The target is immunity protein 35 of a polymorphic toxin system from Pseudonocardia.

Target sequence: MSRTEVRRDDGELIGFVEPAPDGGGWRALAVFGAELATAPDRDSAIAEVRAAGLGVLAERWWYRDGEEWLPAAILEAAPGRVVAVVGDAAQFVGVIGNPDVAIPLTLTGPDAAALRRRAV

Starting minibinder sequence: RERIRIINLYGINVPVVVEGEEVDEEEIEEFVRRIKEEYPSPAAFRAAIARGEIDPDFLYYVRR

Here is the predicted structure of the unmutated complex.
Amino acid sequence: MSRTEVRRDDGELIGFVEPAPDGGGWRALAVFGAELATAPDRDSAIAEVRAAGLGVLAERWWYRDGEEWLPAAILEAAPGRVVAVVGDAAQFVGVIGNPDVAIPLTLTGPDAAALRRRAV
Amino acid sequence: RERIRIINLYGINVPVVVEGEEVDEEEIEEFVRRIKEEYPSPAAFRAAIARGEIDPDFLYYVRR
């Protein structure tokens, strides 16, 4: 029970919080497990998840490919799983009439959690 | 059950909560069609957001 669900008032899951592994606070997590922010206590981490909401999924994310950070656009998210288009094709995700040349990645568990809101 | 799809509606990427593992693309297409019938232009859609009729951060569940 290391991870607590954060839900909206209507009951919809919007993310999680958990103690930081180094013991120095708490982590705010997106639905698919990637870090949104760190916070000094549990209530502050919950506030970070609530501030991010589900709209954070529509922002640009970043995927670490070796020593590079590539842009990533999320197509679908669920607990422990995310489907994303990575690389230059990410800029065309969701455009009506978008060509079918972009092949999304399905990331699970630790690979999903490795996406970041900001490149280095 | 707790799947979120990101859909571009009139140039705005919005999260849509999708029920169950069994929801298919036809249900999503119907949801998009219904939104476009209610808000038939980008201006109408943006105006609805500005009026607070639509929360672009949590737009809609796909309904059964």
């Amino acid at each position: 029970m290391s991870r607590t669900e954060v839900r909206r008032d209507d009951g919809e899951l919007i993310g999680f919080v958990e103690p930081a592994p180094d013991g120095g606070g708490w982590r705010a997590l997106a639905v698919f497990g990637a870090e949104l922010a760190t916070a000094p206590d549990r209530d502050s981490a919950i506030a970070e998840v609530r501030a991010a909401g589900l709209g954070v999924l529509a922002e640009r994310w970043w995927y670490r490919d070796g020593e590079e950070w590539l842009p990533a656009a999320i197509l679908e998210a669920a607990p422990g799983r995310v489907v994303a288009v990575v690389g230059d094709a990410a800029q065309f995700v969701g455009v009506i009439g978008n060509p079918d040349v972009a092949i999304p990645l399905t990331l699970t568990g630790p690979d999903a959690a490795a996406l970041r809101r900001r490149a280095v | 059950r707790e799947r979120i799809r990101i859909i571009n509606l009139y140039g705005i990427n919005v999260p849509v909560v999708v029920e169950g593992e069994e929801v298919d693309e036809e249900e999503i297409e119907e949801f998009v069609r219904r939104i476009k019938e209610e808000y038939p232009s980008p201006a109408a859609f943006r105006a609805a957001i500005a009026r607070g009729e639509i929360d672009p951060d949590f737009l809609y569940y796909v309904r059964r």

All structures and binding outcomes described here are computational predictions, not measurements.

## Mutant 1: Y61E

Introduced into the starting binder, Y61E is predicted to be neutral for binding and is not retained. Y61, on the binder's third strand, packs against target E12 and hydrogen bonds to it. Glutamate gives up both interactions and puts a like charge beside that residue, suggesting that the tyrosine contributes little.

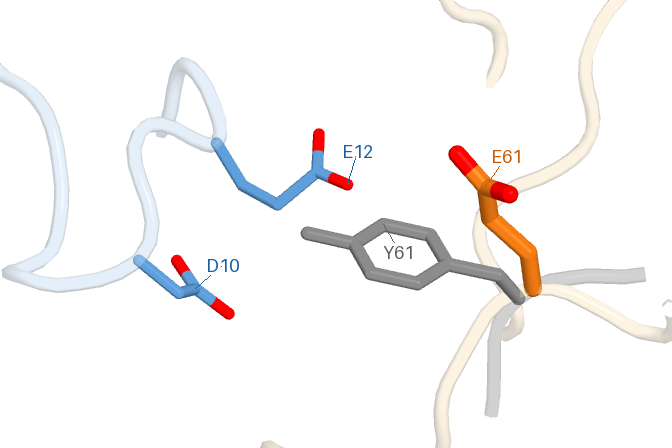
Y61E near target D10 and E12, with the old side chain in gray, the new one in orange and target residues in blue. Each close-up shows one of several predicted models, with close polar atoms joined by dashes; the text counts only contacts that most of the models share.

## Mutant 2: N8V

Per the model, N8V probably impairs recognition of the target, so the baseline stands. N8, on the binder's first strand, rests against target G94. The valine mutant cannot be placed reliably on the target, which leaves the structural cause open.

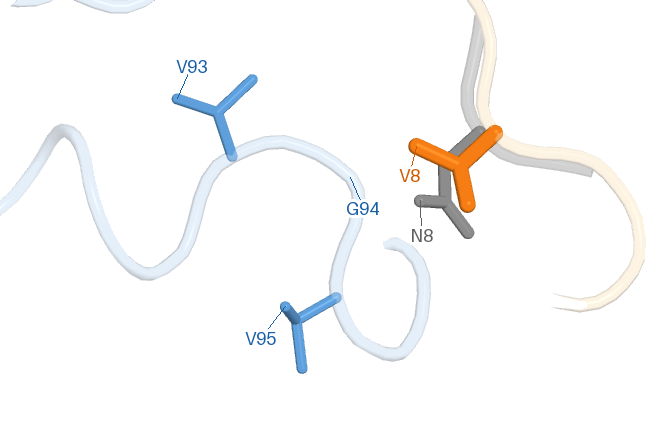
N8V beside target V93, G94 and V95.

## Mutant 3: I4M

Adding I4M is expected to weaken binding, and it is discarded. First-strand I4 sits against the hydrophobic target residues V31, L54 and L57, while its backbone hydrogen bonds to that of target A77. The longer methionine may fit this patch poorly, although its binding geometry is uncertain.

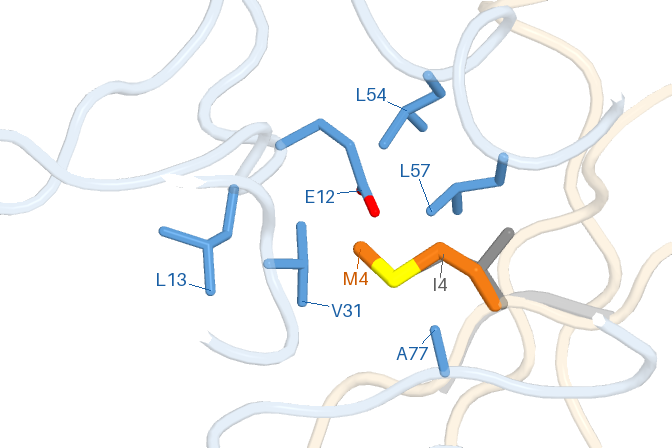
I4M among target V31, L54, L57 and A77.

## Mutant 4: E2V

It would seem that E2V leaves predicted affinity where it was, and the baseline is unchanged. First-strand E2 forms a salt bridge with target R7, whereas valine only grazes target A77, A78 and P79. Binder Y61 also loses its hydrogen bond to target E12. Neither interaction appears essential.

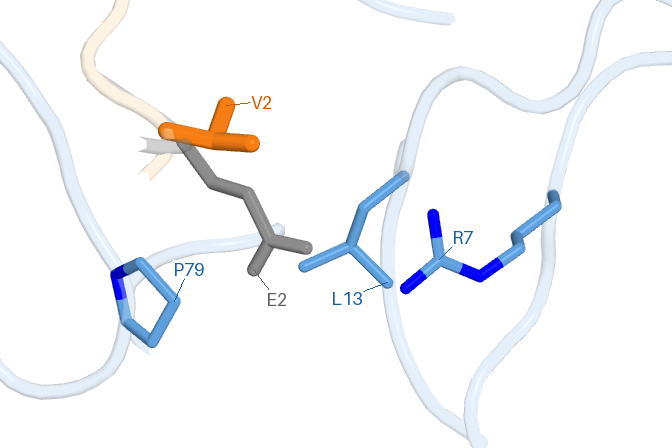
E2V near target R7, L13 and P79.

## Mutant 5: N13V/F58K

In this binder, N13V/F58K is a neutral change for modelled binding and is not kept. On the second strand, valine packs against target A58, which N13 hardly reaches. In the binder loop, lysine replaces the packing of F58 against target R8 with glancing contacts to target R8 and D10. A gain and a loss could be cancelling, or both mutations could be inconsequential.

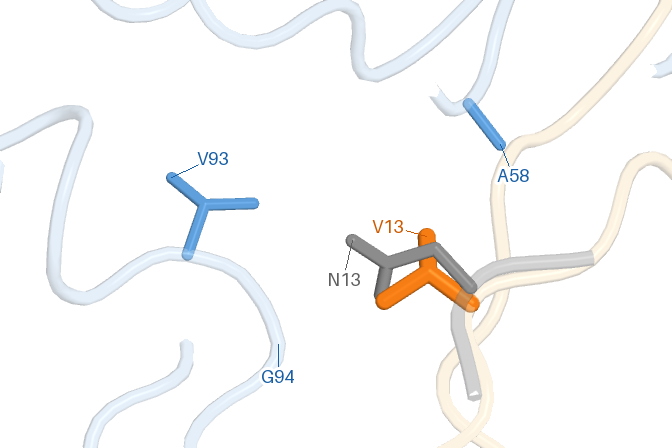
N13V near target A58, V93 and G94.

## Mutant 6: I4V

The model indicates that I4V probably leaves target recognition intact; the baseline keeps I4. Valine no longer packs against target V31 but preserves the contacts with target L54 and L57 and the backbone bond to target A77. A smaller side chain with the same β-branched shape apparently suffices.

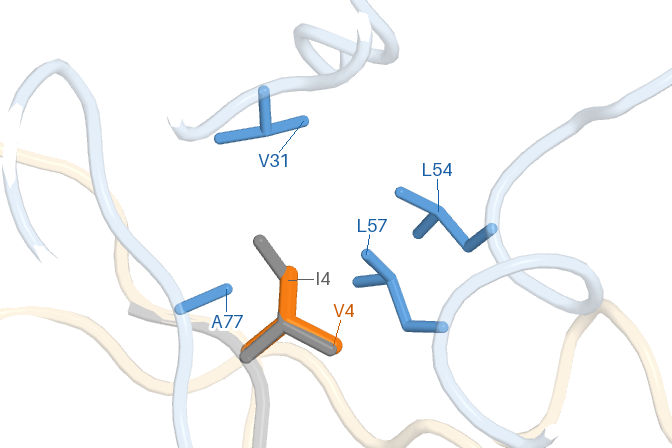
I4V among target V31, L54, L57 and A77.

## Mutant 7: E2K

Adding E2K should make binding tighter, according to the prediction, and this mutant becomes the baseline. The charge reversal switches the salt bridge from target R7 to target E12, which loses its hydrogen bond with binder Y61. Since E2V is neutral, the benefit probably comes from the new positive charge more than from removing the glutamate.

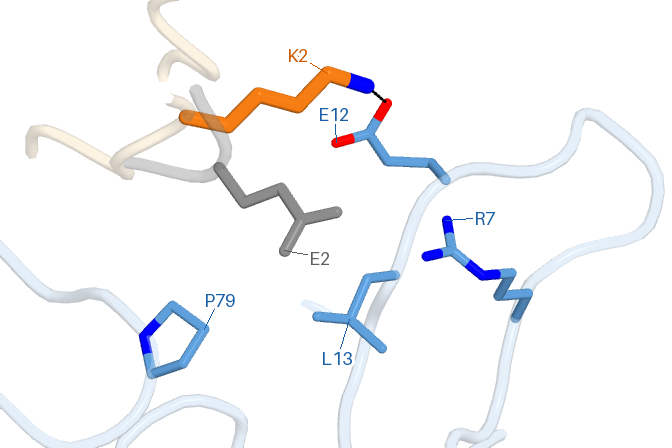
E2K near target R7, E12, L13 and P79.

## Mutant 8: I4L/D57L

I4L/D57L appears to leave predicted affinity far lower and is rejected. In the baseline, binder loop residue D57 forms a salt bridge with target R8 and hydrogen bonds to the backbone of target L54 and G55. A leucine side chain can do neither, and I4L also alters the branching at the hydrophobic patch. No dependable complex emerges, and the two effects cannot be separated.

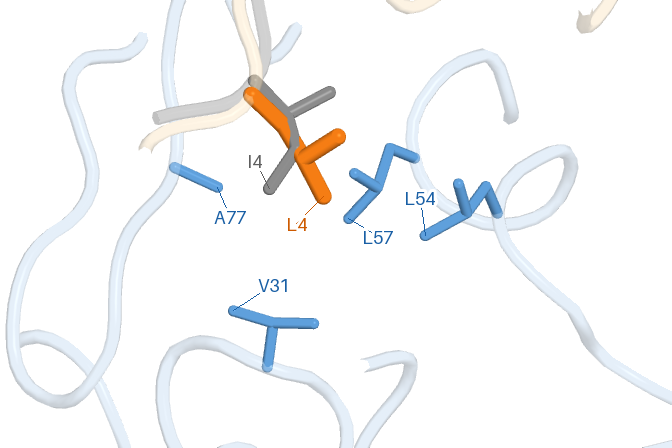
I4L among target V31, L54, L57 and A77.

## Mutant 9: F58Y

Introduced into the baseline, F58Y is a predicted improvement for binding and is carried forward. Phenylalanine packs against target R8, E12 and L54; tyrosine lies against target R8 and D10 and hydrogen bonds to target D9. Its hydroxyl plausibly suits this charged loop. Nearby, binder D57 and Y60 gain hydrogen bonds to target R8 and D10, respectively, while binder D55 loses a salt bridge to target R8.

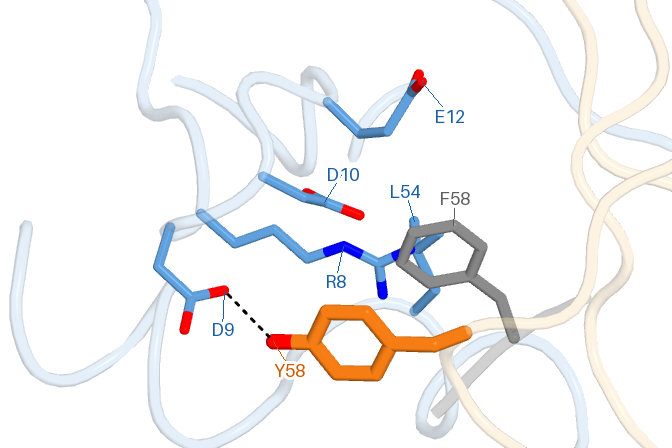
F58Y beside target R8, D9, D10, E12 and L54.

## Mutant 10: N8I

According to the model, N8I probably impairs target recognition, and asparagine stays. Both side chains contact target G94, so the contacts do not explain the decline. Together with N8V, the result suggests that β-branched hydrophobic residues are ill suited here.

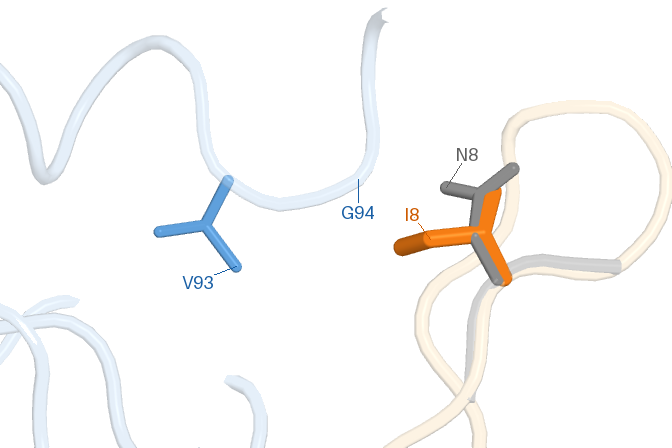
N8I beside target V93 and G94.

## Mutant 11: N13M/Y60K

Adding N13M/Y60K is expected to tighten binding, and both mutations enter the baseline. Methionine packs against target G94, which N13 only brushes. On the third strand, lysine trades the hydrogen bonds of Y60 with target R8 and D10 for a salt bridge with target E12. The hydrogen bond from binder Y58 also moves from target D9 to target E12. Neither mutation is tested alone, so the gain belongs to the pair.

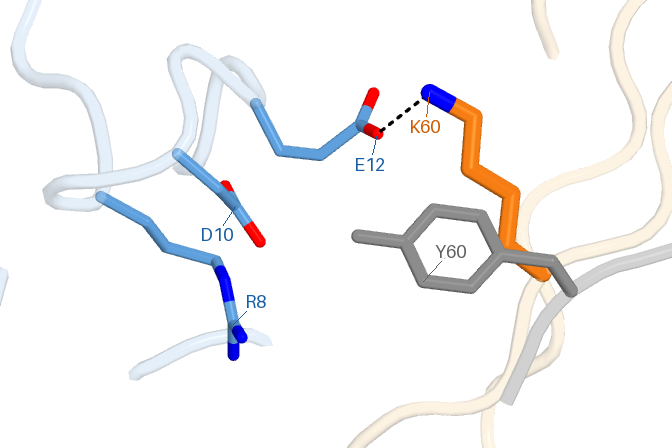
Y60K near target R8, D10 and E12.

## Mutant 12: K2R

It would seem that K2R leaves computed affinity essentially unchanged, and lysine is retained. Arginine preserves the salt bridge with target E12 and adds packing against it. Positive charge appears to matter more than which side chain supplies it.

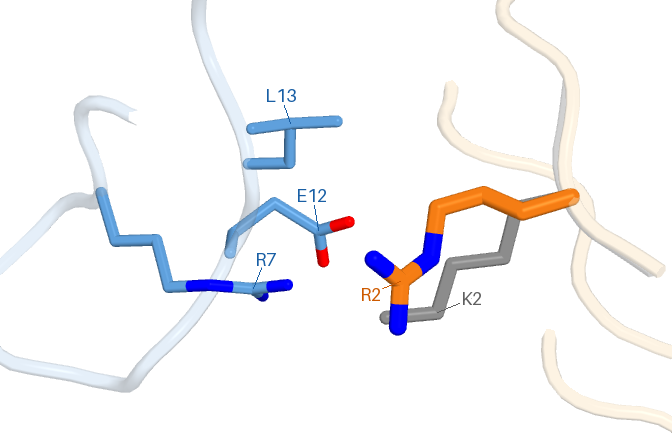
K2R near target R7, E12 and L13.

## Mutant 13: Y58K

In this background, Y58K is predicted to be neutral for binding and is not adopted. Lysine still packs against target R8 but lacks the tyrosine's contacts with target E12 and L54, including the hydrogen bond. A positive charge near the target's acidic loop may compensate, as may a new backbone hydrogen bond between binder D57 and target R8.

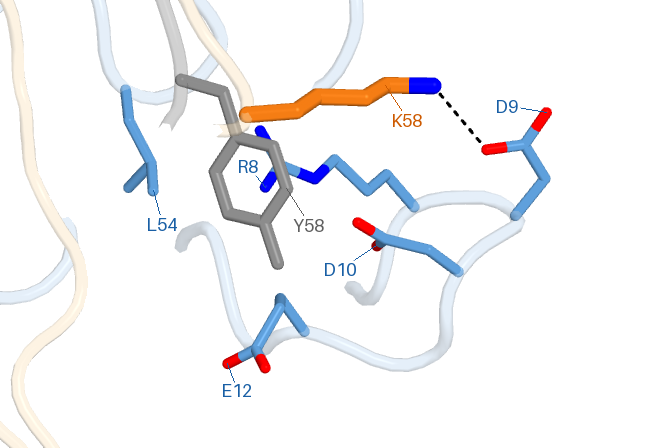
Y58K beside target R8, D9, D10, E12 and L54.

## Mutant 14: Y58F

Per the model, the reversion Y58F probably impairs recognition, so tyrosine remains. Phenylalanine keeps the packing against target R8, E12 and L54 but cannot form the hydrogen bond, and binder V17 loses its contact with target E12. Given that lysine is tolerated, this baseline seems to prefer a polar or positively charged tip to a bare ring.

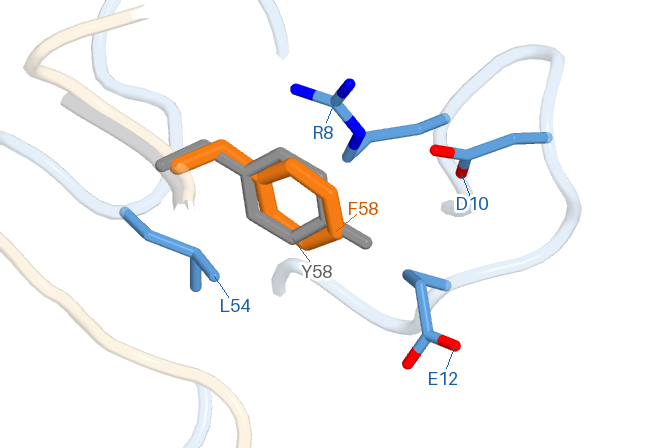
Y58F beside target R8, D10, E12 and L54.

## Mutant 15: I6K

Adding I6K is predicted to make binding much weaker, and it is discarded. First-strand I6 contacts target L57, A58, I74 and L75 and pairs its backbone with that of target L75. With lysine, the binder shifts, the new side chain only skims target A58, V93 and G94, and binder Y58 disengages from target E12. The likely cause is the cost of burying a charge among hydrophobic residues.

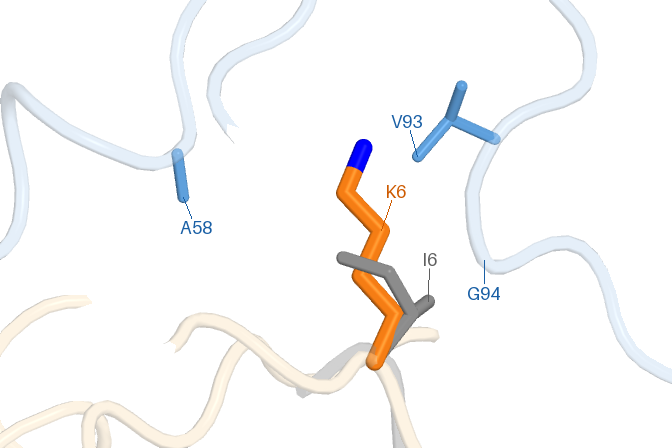
I6K near target A58, V93 and G94, with the old binder superimposed on the new pose.

## Mutant 16: I4R/P15H

I4R/P15H seems to leave modelled affinity far lower, and the baseline stands. Binder I4 and second-strand P15 both rest on target L54. Larger, polar replacements plausibly disrupt this hydrophobic contact, but the mutant has no trustworthy bound arrangement, and neither mutation can be singled out.

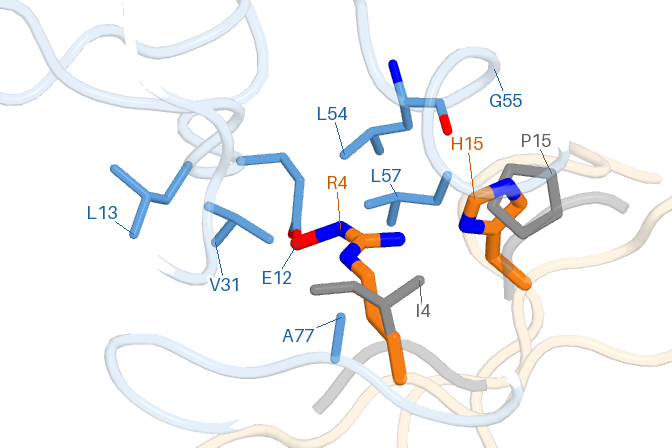
I4R/P15H near target V31, L54, G55, L57 and A77.

## Mutant 17: I6H/K60F

Introduced together, I6H/K60F is a large setback for predicted binding and is rejected. Histidine puts a polar ring at the position facing target L57 and I74, while phenylalanine cannot maintain the salt bridge from binder K60 to target E12. Either could contribute; the modelled complex is too uncertain to tell.

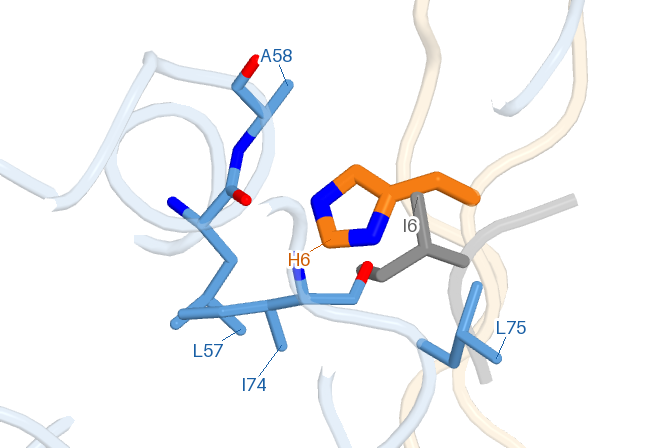
I6H among target L57, A58, I74 and L75.

## Mutant 18: R3L

The model suggests that R3L probably impairs target recognition, and it is not kept. First-strand R3 packs against target E76 and forms a salt bridge with it, whereas leucine makes only marginal contact with target A77, A78 and R81. New contacts from binder E21 to target R81 and binder V23 to target E76 apparently fail to offset the lost charge pair.

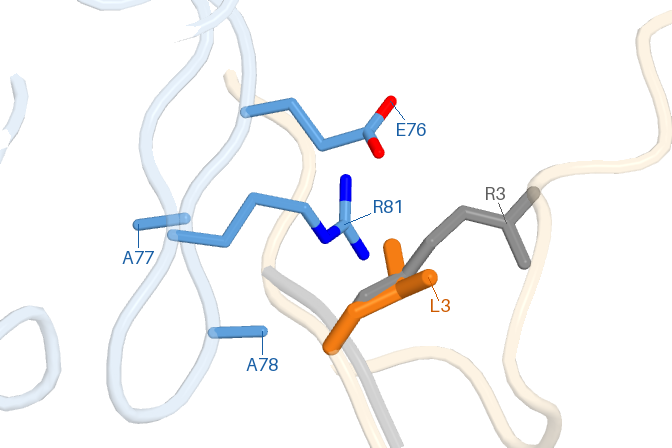
R3L near target E76, A77, A78 and R81.

## Mutant 19: R5S

Adding R5S is expected to weaken binding, so arginine stays. First-strand R5 also forms a salt bridge with target E76 and packs against it. Serine offers only a hydrogen bond, and binder R3 loses its packing on the same glutamate. A short, neutral side chain seems an inadequate substitute for a long, charged one.

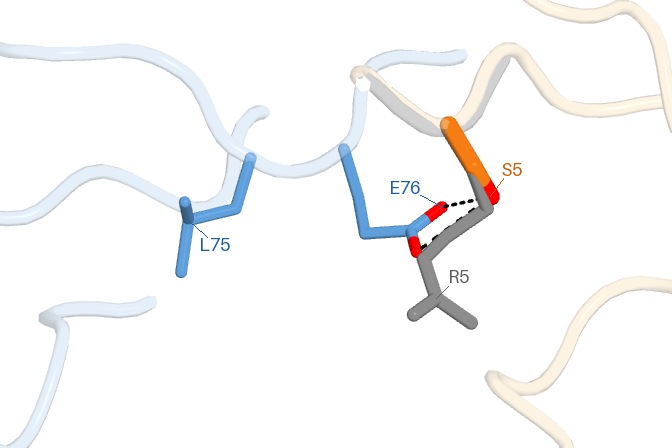
R5S beside target L75 and E76.

## Final design

The best design is mutant 11, which carries E2K/N13M/F58Y/Y60K relative to the start. Its predicted binding is far better than that of the starting binder, and its interface is modelled with confidence.

Final sequence: RKRIRIINLYGIMVPVVVEGEEVDEEEIEEFVRRIKEEYPSPAAFRAAIARGEIDPDYLKYVRR

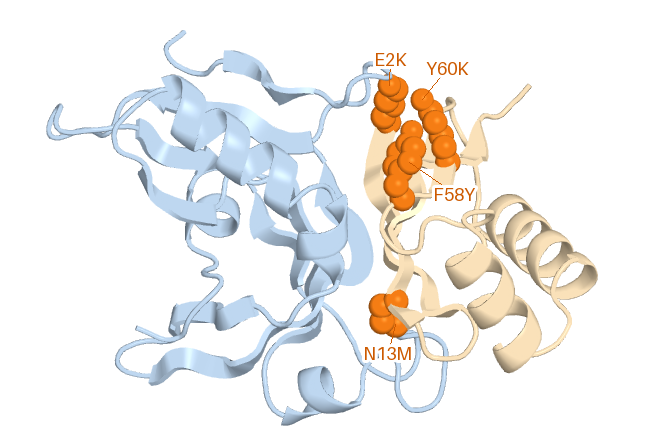
The final complex, with the target in pale blue, the binder in pale orange and side chains that differ from the start as orange spheres.

## What the predictions favor

The predictions favor a first strand that pairs with the target backbone at L75 and A77 and alternates basic and hydrophobic side chains. Binder I4 and I6 cover the hydrophobic surface around target L54, L57 and I74, with valine also acceptable at position 4. Binder R3 and R5 both engage target E76, and neither appears redundant.

Around the target loop from R8 to E12, the preference is for positive and polar groups: lysine or arginine at binder position 2, and tyrosine at 58, where lysine does about as well in the final background. Binder K60, paired with target E12, and M13, against target G94, are favored as a combination. Binder N8, which hydrogen bonds to the backbone of target G94 in the final model, is best retained.

The binder changes to avoid are methionine at 4, lysine at 6, β-branched hydrophobic residues at 8, phenylalanine at 58 and loss of charge at 3 or 5. Keeping binder P15 and D57, which rest on target L54 and G55, is prudent, although their replacements are tested only alongside mutations of binder I4. Every large predicted loss involves binder position 4 or 6, where compact, β-branched hydrophobic side chains are the best-supported choice.